# Tuning a minibinder against a selenoprotein W-related protein

The starting design is a 90-residue minibinder that pairs its strands with those of its target, a selenoprotein W-related protein from the Terrabacteria group.

Target sequence: MPRAVSLTDELLKFFGTKIGSFTLIPSKGGVYEITFNGELIYSKKALGRFPEDDEVLEILRQKIFG

Starting design: MYEITIRGVLSNGSKNEERMKVKIDLKNRRVIVEVKSKDRREEKIIPLDDEKIKEIDFEGIKIIIKKTKNGYEIYISDGEDYFVIFVPFQ

Folding the sequences together gives this model.
């Protein structure tokens, strides 16, 4: 969970009260998937890599503010 | 308000089990831990209130919530692995 924990820290600091909840699902086997209101916005399986710095934050910024 | 789910990777590759879900429900100020156990699901709801420390054992999961100056530190362990989440005051 280190990557997921780092991401939740960033999301809470940046988006604050706009986030109503977040759910962490510990998972093994190399899974890293992120949904936003049920929509898959990042999948390591689909891209073959972990996110770049701020990549997920930027996706969410556009979804929330864009 | 928005809902985010993160299905994460552990450092060691083992079976993908997804037995546990931890929901940080900021809107209702609570932590919800769900554990699947064979043919049933068990759920524990823990309020984020003024209590300085809460220690809970639930379905083999140890949960410690500490209220700090700047927010809540939430420790969750299944006995083999653990993670810590920090929830700033809203």

The binder's first strand runs between two target strands, hydrogen bonding to both backbones. Its Tyr2, Ile4 and Ile6 meet hydrophobic side chains, and its Arg7 forms a salt bridge with target Glu33. The second strand pairs with target Phe22 and Leu24.

All structures and binding outcomes here are predictions, with no measurements behind them. Each variant is made from the best design so far, the parent.

## Y2G and I4Q

Problem: Would Y2G with I4Q make the binder better?

Solution: Probably not; it looks far worse. No reliable pose emerges. Glycine removes the ring lying against target Phe36 and Ile64, while glutamine brings a polar group to target Ile19 and Phe22. Either could undo the packing.

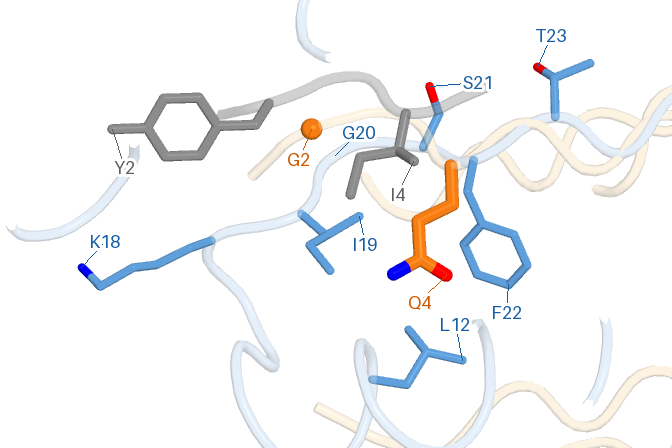
Y2G and I4Q overlaid on the parent's pose near target Ile19 and Phe22, with old side chains gray, new ones orange and target residues blue. Here and below, any dashes link polar atoms that lie close in one sampled model; the description keeps to bonds found in a majority of the models.

## I24V and Q90K

Problem: Does the binder bind better with I24V and Q90K?

Solution: No, predicted binding is about the same, so the parent stays. Valine suits strands and keeps the backbone bond to target Phe22, while binder residue 90 only grazes the target in either form.

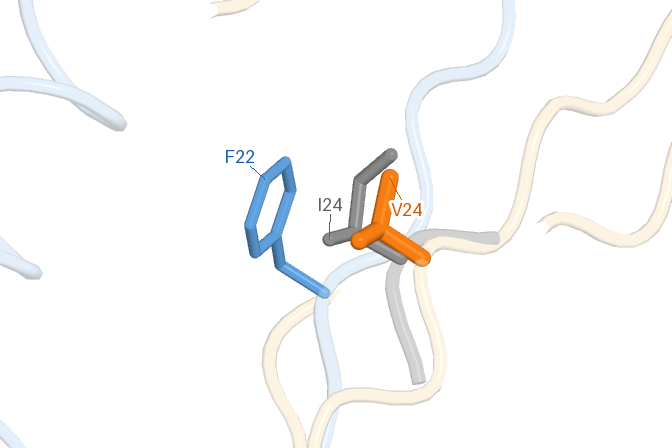
I24V beside target Phe22.

## R7H and D25S

Problem: Would R7H with D25S disrupt binding?

Solution: Yes, severe disruption is predicted. The variant finds no convincing placement. Binder Asp25 made little contact, so suspicion falls on histidine, which is shorter than arginine, mostly neutral and a poor partner for target Glu33.

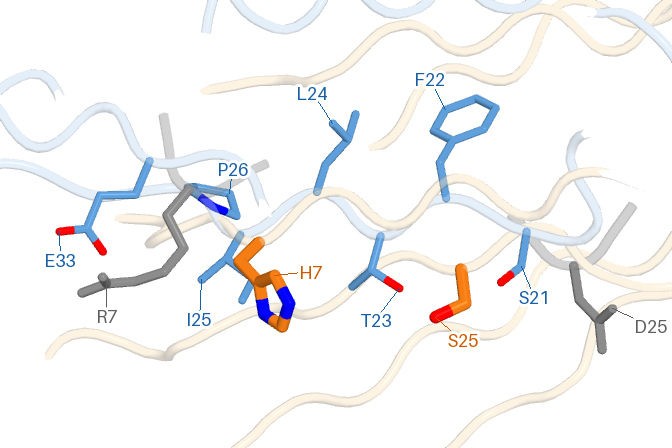
R7H and D25S overlaid on the parent's pose near target Ser21, Ile25 and Glu33.

## I24S and Q90W

Problem: Are I24S and Q90W expected to increase affinity?

Solution: No; a decrease is expected. Serine keeps the backbone bond to target Phe22 and tryptophan only brushes target Thr17, so the contacts leave the loss unexplained.

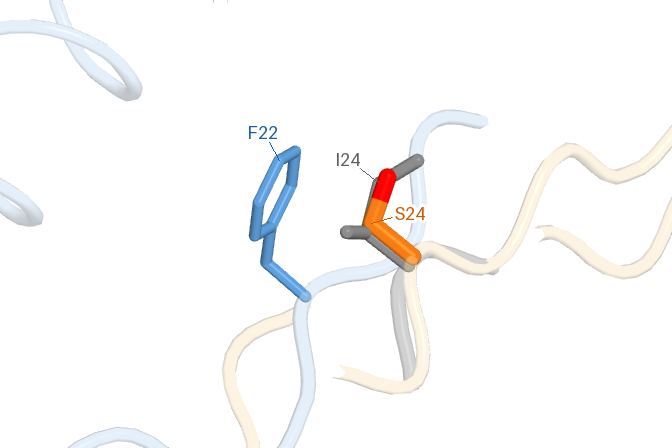
I24S beside target Phe22.

## Y2F, G8I, K23L and I24V

Problem: How does the Y2F, G8I, K23L and I24V variant stack up against the parent?

Solution: Behind it in predicted binding. Binder Ile8 gains packing with target Ala4 and Tyr32, but binder Phe2 loses a backbone bond to target Ser21, and the leucine loosens contact there. No single replacement can be blamed.

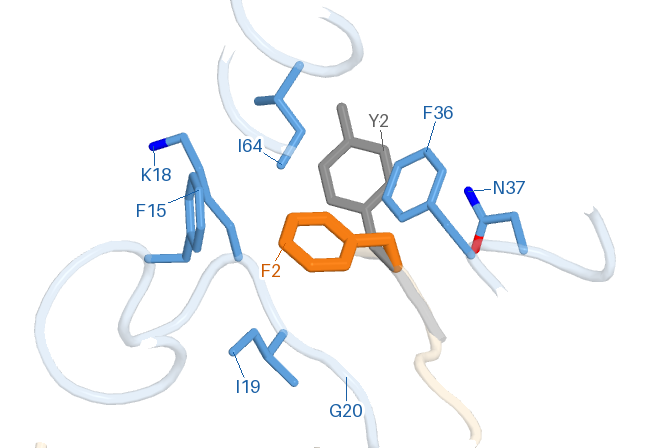
Y2F among target Lys18, Phe36 and Ile64.

## Y2F and E51D

Problem: Would Y2F with E51D improve the binder?

Solution: Probably not; it looks unchanged, and the parent stays. Phenylalanine preserves tyrosine's contacts and adds target Phe15 and Ile19, suggesting the hydroxyl is dispensable. Binder residue 51 makes no lasting target contact.

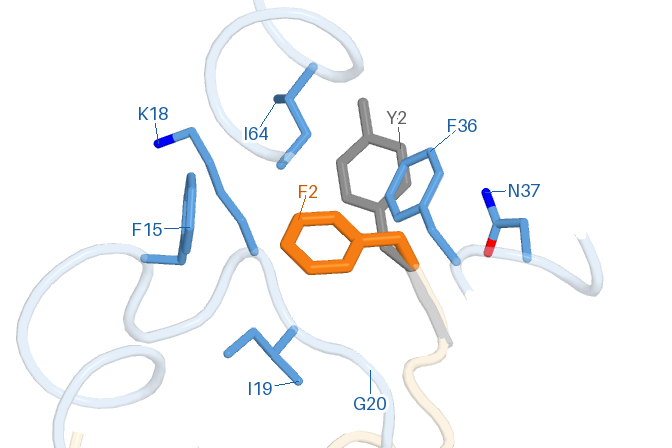
Y2F among target Phe15, Ile19 and Phe36.

## L10W, I24S, D81Q and V87W

Problem: Is binding better with L10W, I24S, D81Q and V87W?

Solution: No, it is predicted to be worse. The tryptophans reach target Pro26 and Leu12, but binder residue 10 loses its backbone bond to target Ser27. I24S again accompanies a decline, perhaps because serine supports the strand less well.

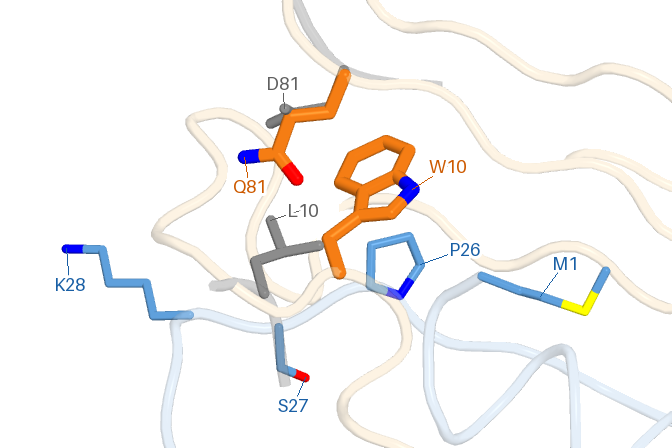
L10W and D81Q with target Pro26, Ser27 and Lys28.

## G8A and E17W

Problem: Would G8A with E17W disrupt binding?

Solution: No, the pair enhances predicted binding, and both carry forward. Alanine adds packing against target Tyr32 and a backbone bond to target Ser27. Tryptophan rests on target Pro26, where glutamate had no stable contact. Either new nonpolar contact could contribute.

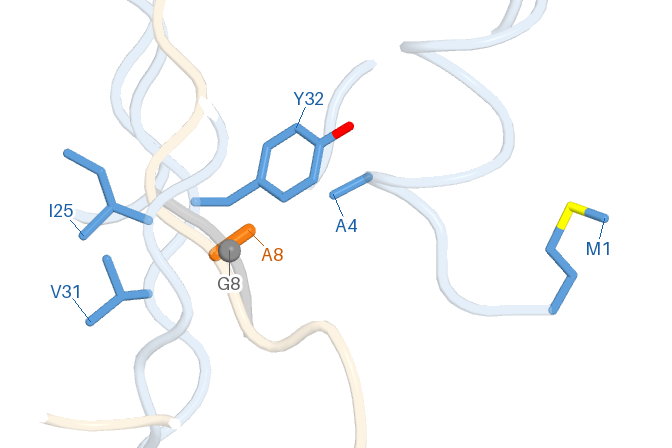
G8A near target Ile25 and Tyr32.

## M1Y, I6E, A8Q and L10F

Problem: Are M1Y, I6E, A8Q and L10F expected to raise affinity?

Solution: No; a large decrease is expected. There is no trustworthy pose to inspect. One plausible cause is glutamate's charge replacing isoleucine among target Leu7, Phe22, Leu24 and Ile34. Glutamine may also crowd target Tyr32.

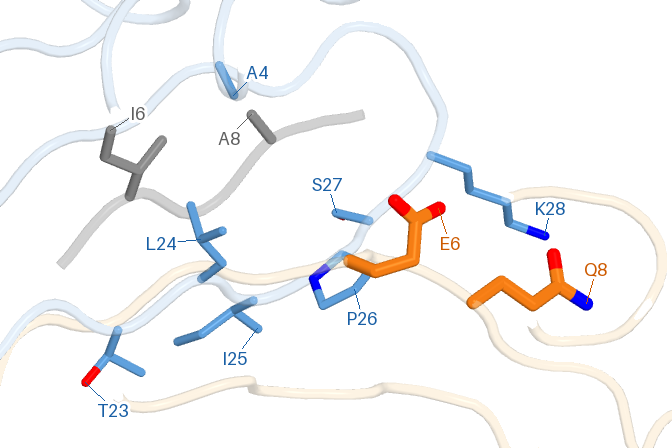
I6E and A8Q overlaid on the parent's pose near target Ala4, Leu24 and Ile25.

## E3D and L10F

Problem: How does the E3D and L10F variant compare with the parent?

Solution: Ahead in predicted binding, making it the new parent. Aspartate keeps the bonds to target Asn37 and adds hydrogen bonds to target Ser21. Where leucine met only target Pro26, phenylalanine's broad ring also covers target Ala4, Val5, Leu24 and Ile25. Both replacements may help.

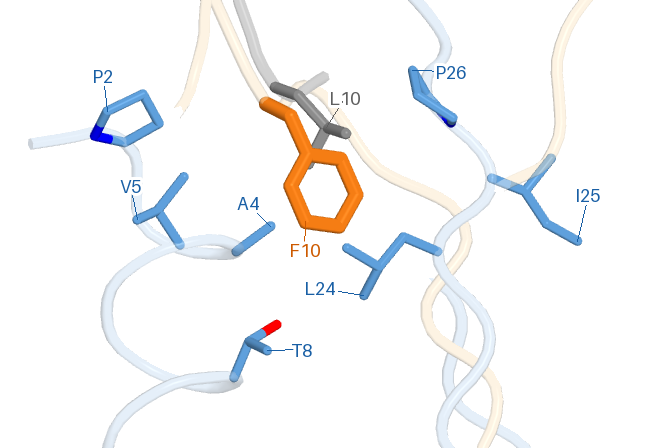
L10F among target Ala4, Val5, Leu24 and Pro26.

## K21L, K23L, V87I and P88F

Problem: Would K21L, K23L, V87I and P88F make the binder better?

Solution: Probably not; it looks much worse. The lysines lay against target Ser21, Thr23 and Ile25, and the proline against target Leu12, which the valine only skimmed. Phenylalanine might crowd that spot, but without a dependable pose the cause is unclear.

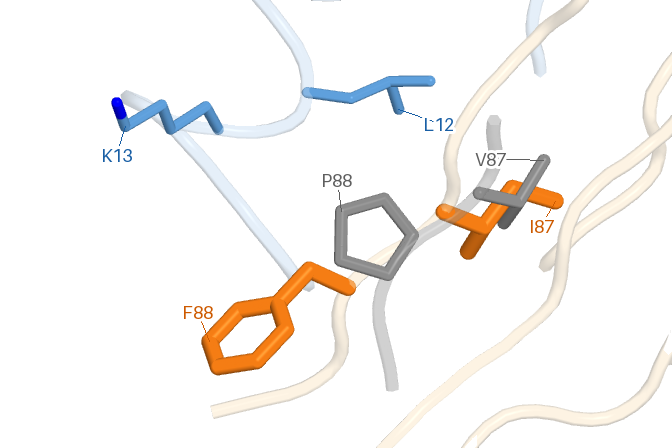
V87I and P88F near target Leu12 and Lys13.

## D3N, V9A, I24V and F83I

Problem: Does the binder bind better with D3N, V9A, I24V and F83I?

Solution: No, modelled binding is far worse. Binder residues 3 and 24 keep their contacts. Alanine trades target Lys28 for other neighbors, and isoleucine meets target Val5 instead of Leu24 and Pro26. Losing the aromatic cover there may matter.

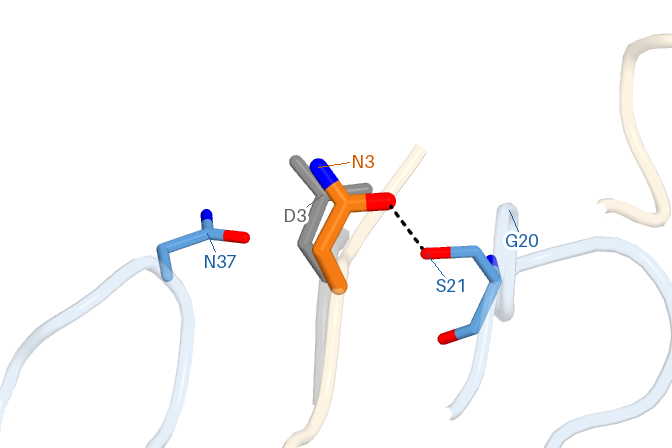
D3N with target Ser21 and Asn37.

## N12G, M20Y, K21A and E42P

Problem: Would N12G, M20Y, K21A and E42P disrupt binding?

Solution: No, computed binding improves, and all four join the parent. Tyrosine takes methionine's place against target Pro26, while alanine largely gives up target Thr23 and Ile25. Binder residues 12 and 42 stay off the interface. Aromatic rings often stack well on proline, but the contacts do not clearly explain the gain.

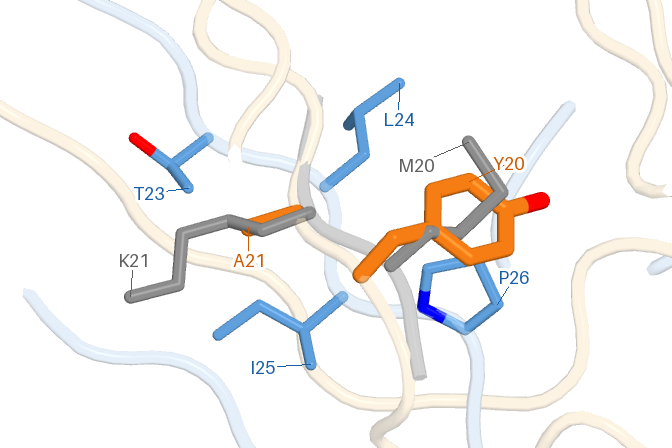
M20Y and K21A along target Thr23 to Pro26.

## D3P and I4V

Problem: Are D3P and I4V expected to increase affinity?

Solution: No; a steep drop is expected. Proline, which lacks a backbone NH, loses the bonds to target Ser21 and Asn37. The pose shifts, and binder Val4 leaves target Ile19 and Phe22 for Lys18, Phe36 and Ile64, previously the partners of binder Tyr2.

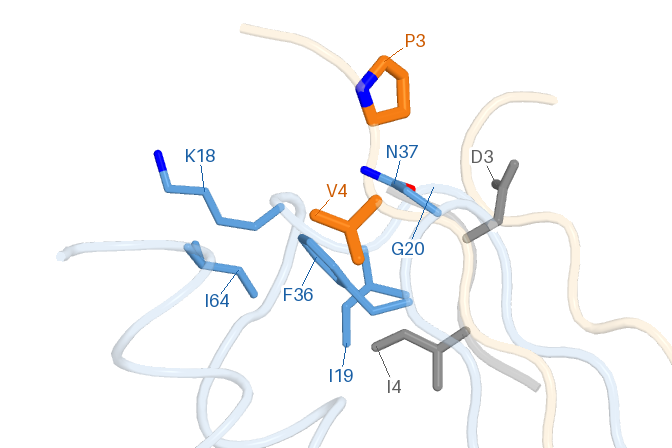
D3P and I4V near target Phe36, Asn37 and Ile64, with the parent overlaid on the new pose.

## V9P and I24P

Problem: How does the V9P and I24P variant stack up?

Solution: Far behind the parent in predicted binding. No credible complex forms. Binder Val9 touched target Lys28 and Gly29, and binder Ile24 paired with target Phe22. Proline could distort the loop, break the strand pairing, or both.

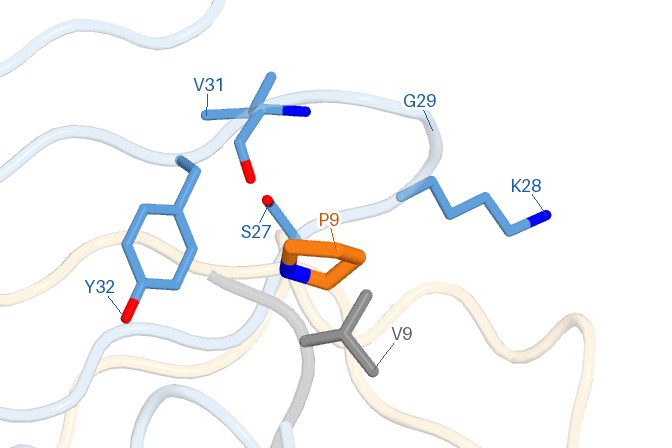
V9P near target Lys28 and Gly29.

## I4V and F86L

Problem: Would I4V with F86L make a better binder?

Solution: Probably not; it looks worse. Leucine engages target Asp9, which phenylalanine hardly reached, but binder Val4 again moves to target Phe36 and Ile64, and the salt bridge to target Glu33 disappears. The smaller side chain may let the strand slip out of register.

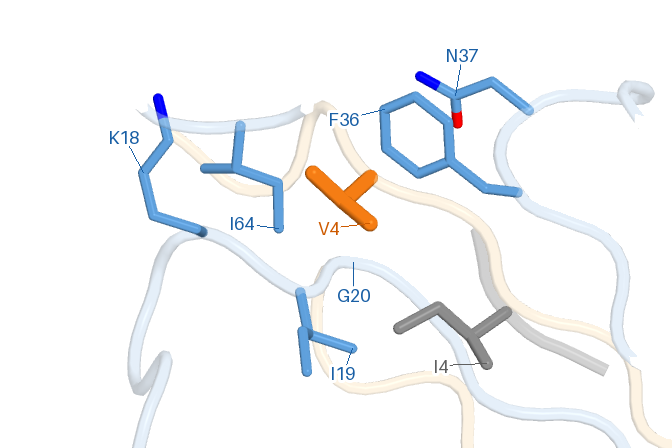
I4V near target Ile19, Phe36 and Ile64, with the parent overlaid on the new pose.

## T5I and F10L

Problem: Does binding improve with T5I and F10L?

Solution: No, it is predicted to be far worse. Isoleucine lacks threonine's hydroxyl and loses a hydrogen bond to target Thr35. Leucine keeps target Leu24 and Pro26 but releases Ala4, Val5 and Ile25. The salt bridge to target Glu33 also goes, so several losses may add up.

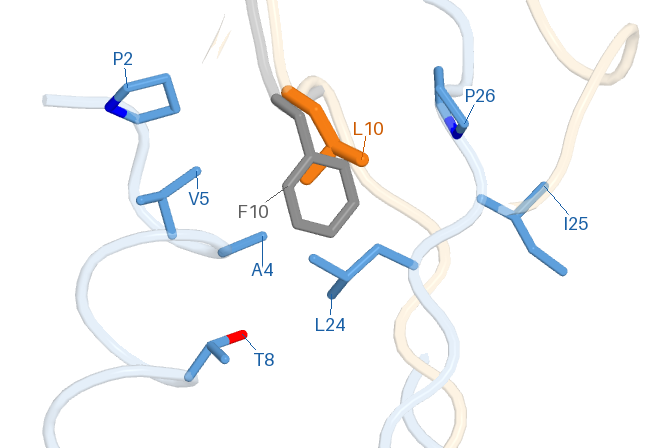
F10L among target Ala4, Val5, Leu24 and Pro26.

## What this target wants

The best design carries E3D, G8A, L10F, N12G, E17W, M20Y, K21A and E42P. It is predicted to bind far better than the start, through a confidently modelled interface.

Final design: MYDITIRAVFSGGSKNWERYAVKIDLKNRRVIVEVKSKDRRPEKIIPLDDEKIKEIDFEGIKIIIKKTKNGYEIYISDGEDYFVIFVPFQ

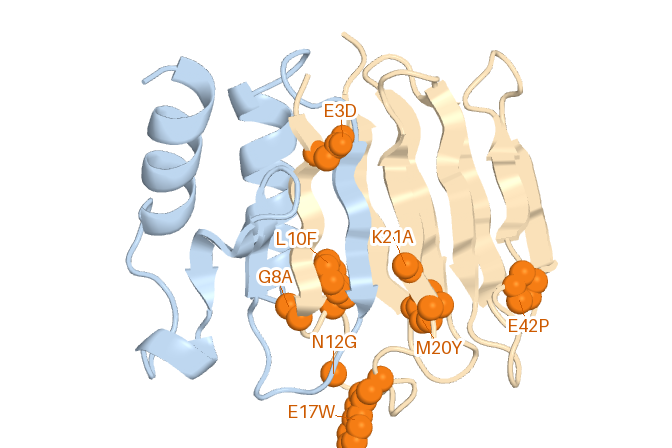
The final complex, with the target pale blue, the binder pale orange and side chains that differ from the start as orange spheres.

The predictions favor intact pairing along the binder's first two strands. On the first, they favor an aromatic ring at position 2, isoleucines at 4 and 6 for the target's hydrophobic residues, and a small alanine at 8. Between these, binder Asp3, Thr5 and Arg7 supply polar partners for target Ser21, Thr35 and Glu33.

They also favor aromatic side chains at binder positions 10, 17, 20 and 83, around target Leu24 to Lys28, and isoleucine or valine at binder position 24. Because replacements came in groups, each preference is an inference. The predictions argue against prolines in the paired strands, polar residues at binder positions 4, 6 and 24, and smaller side chains at 4, 7, 10 and 83.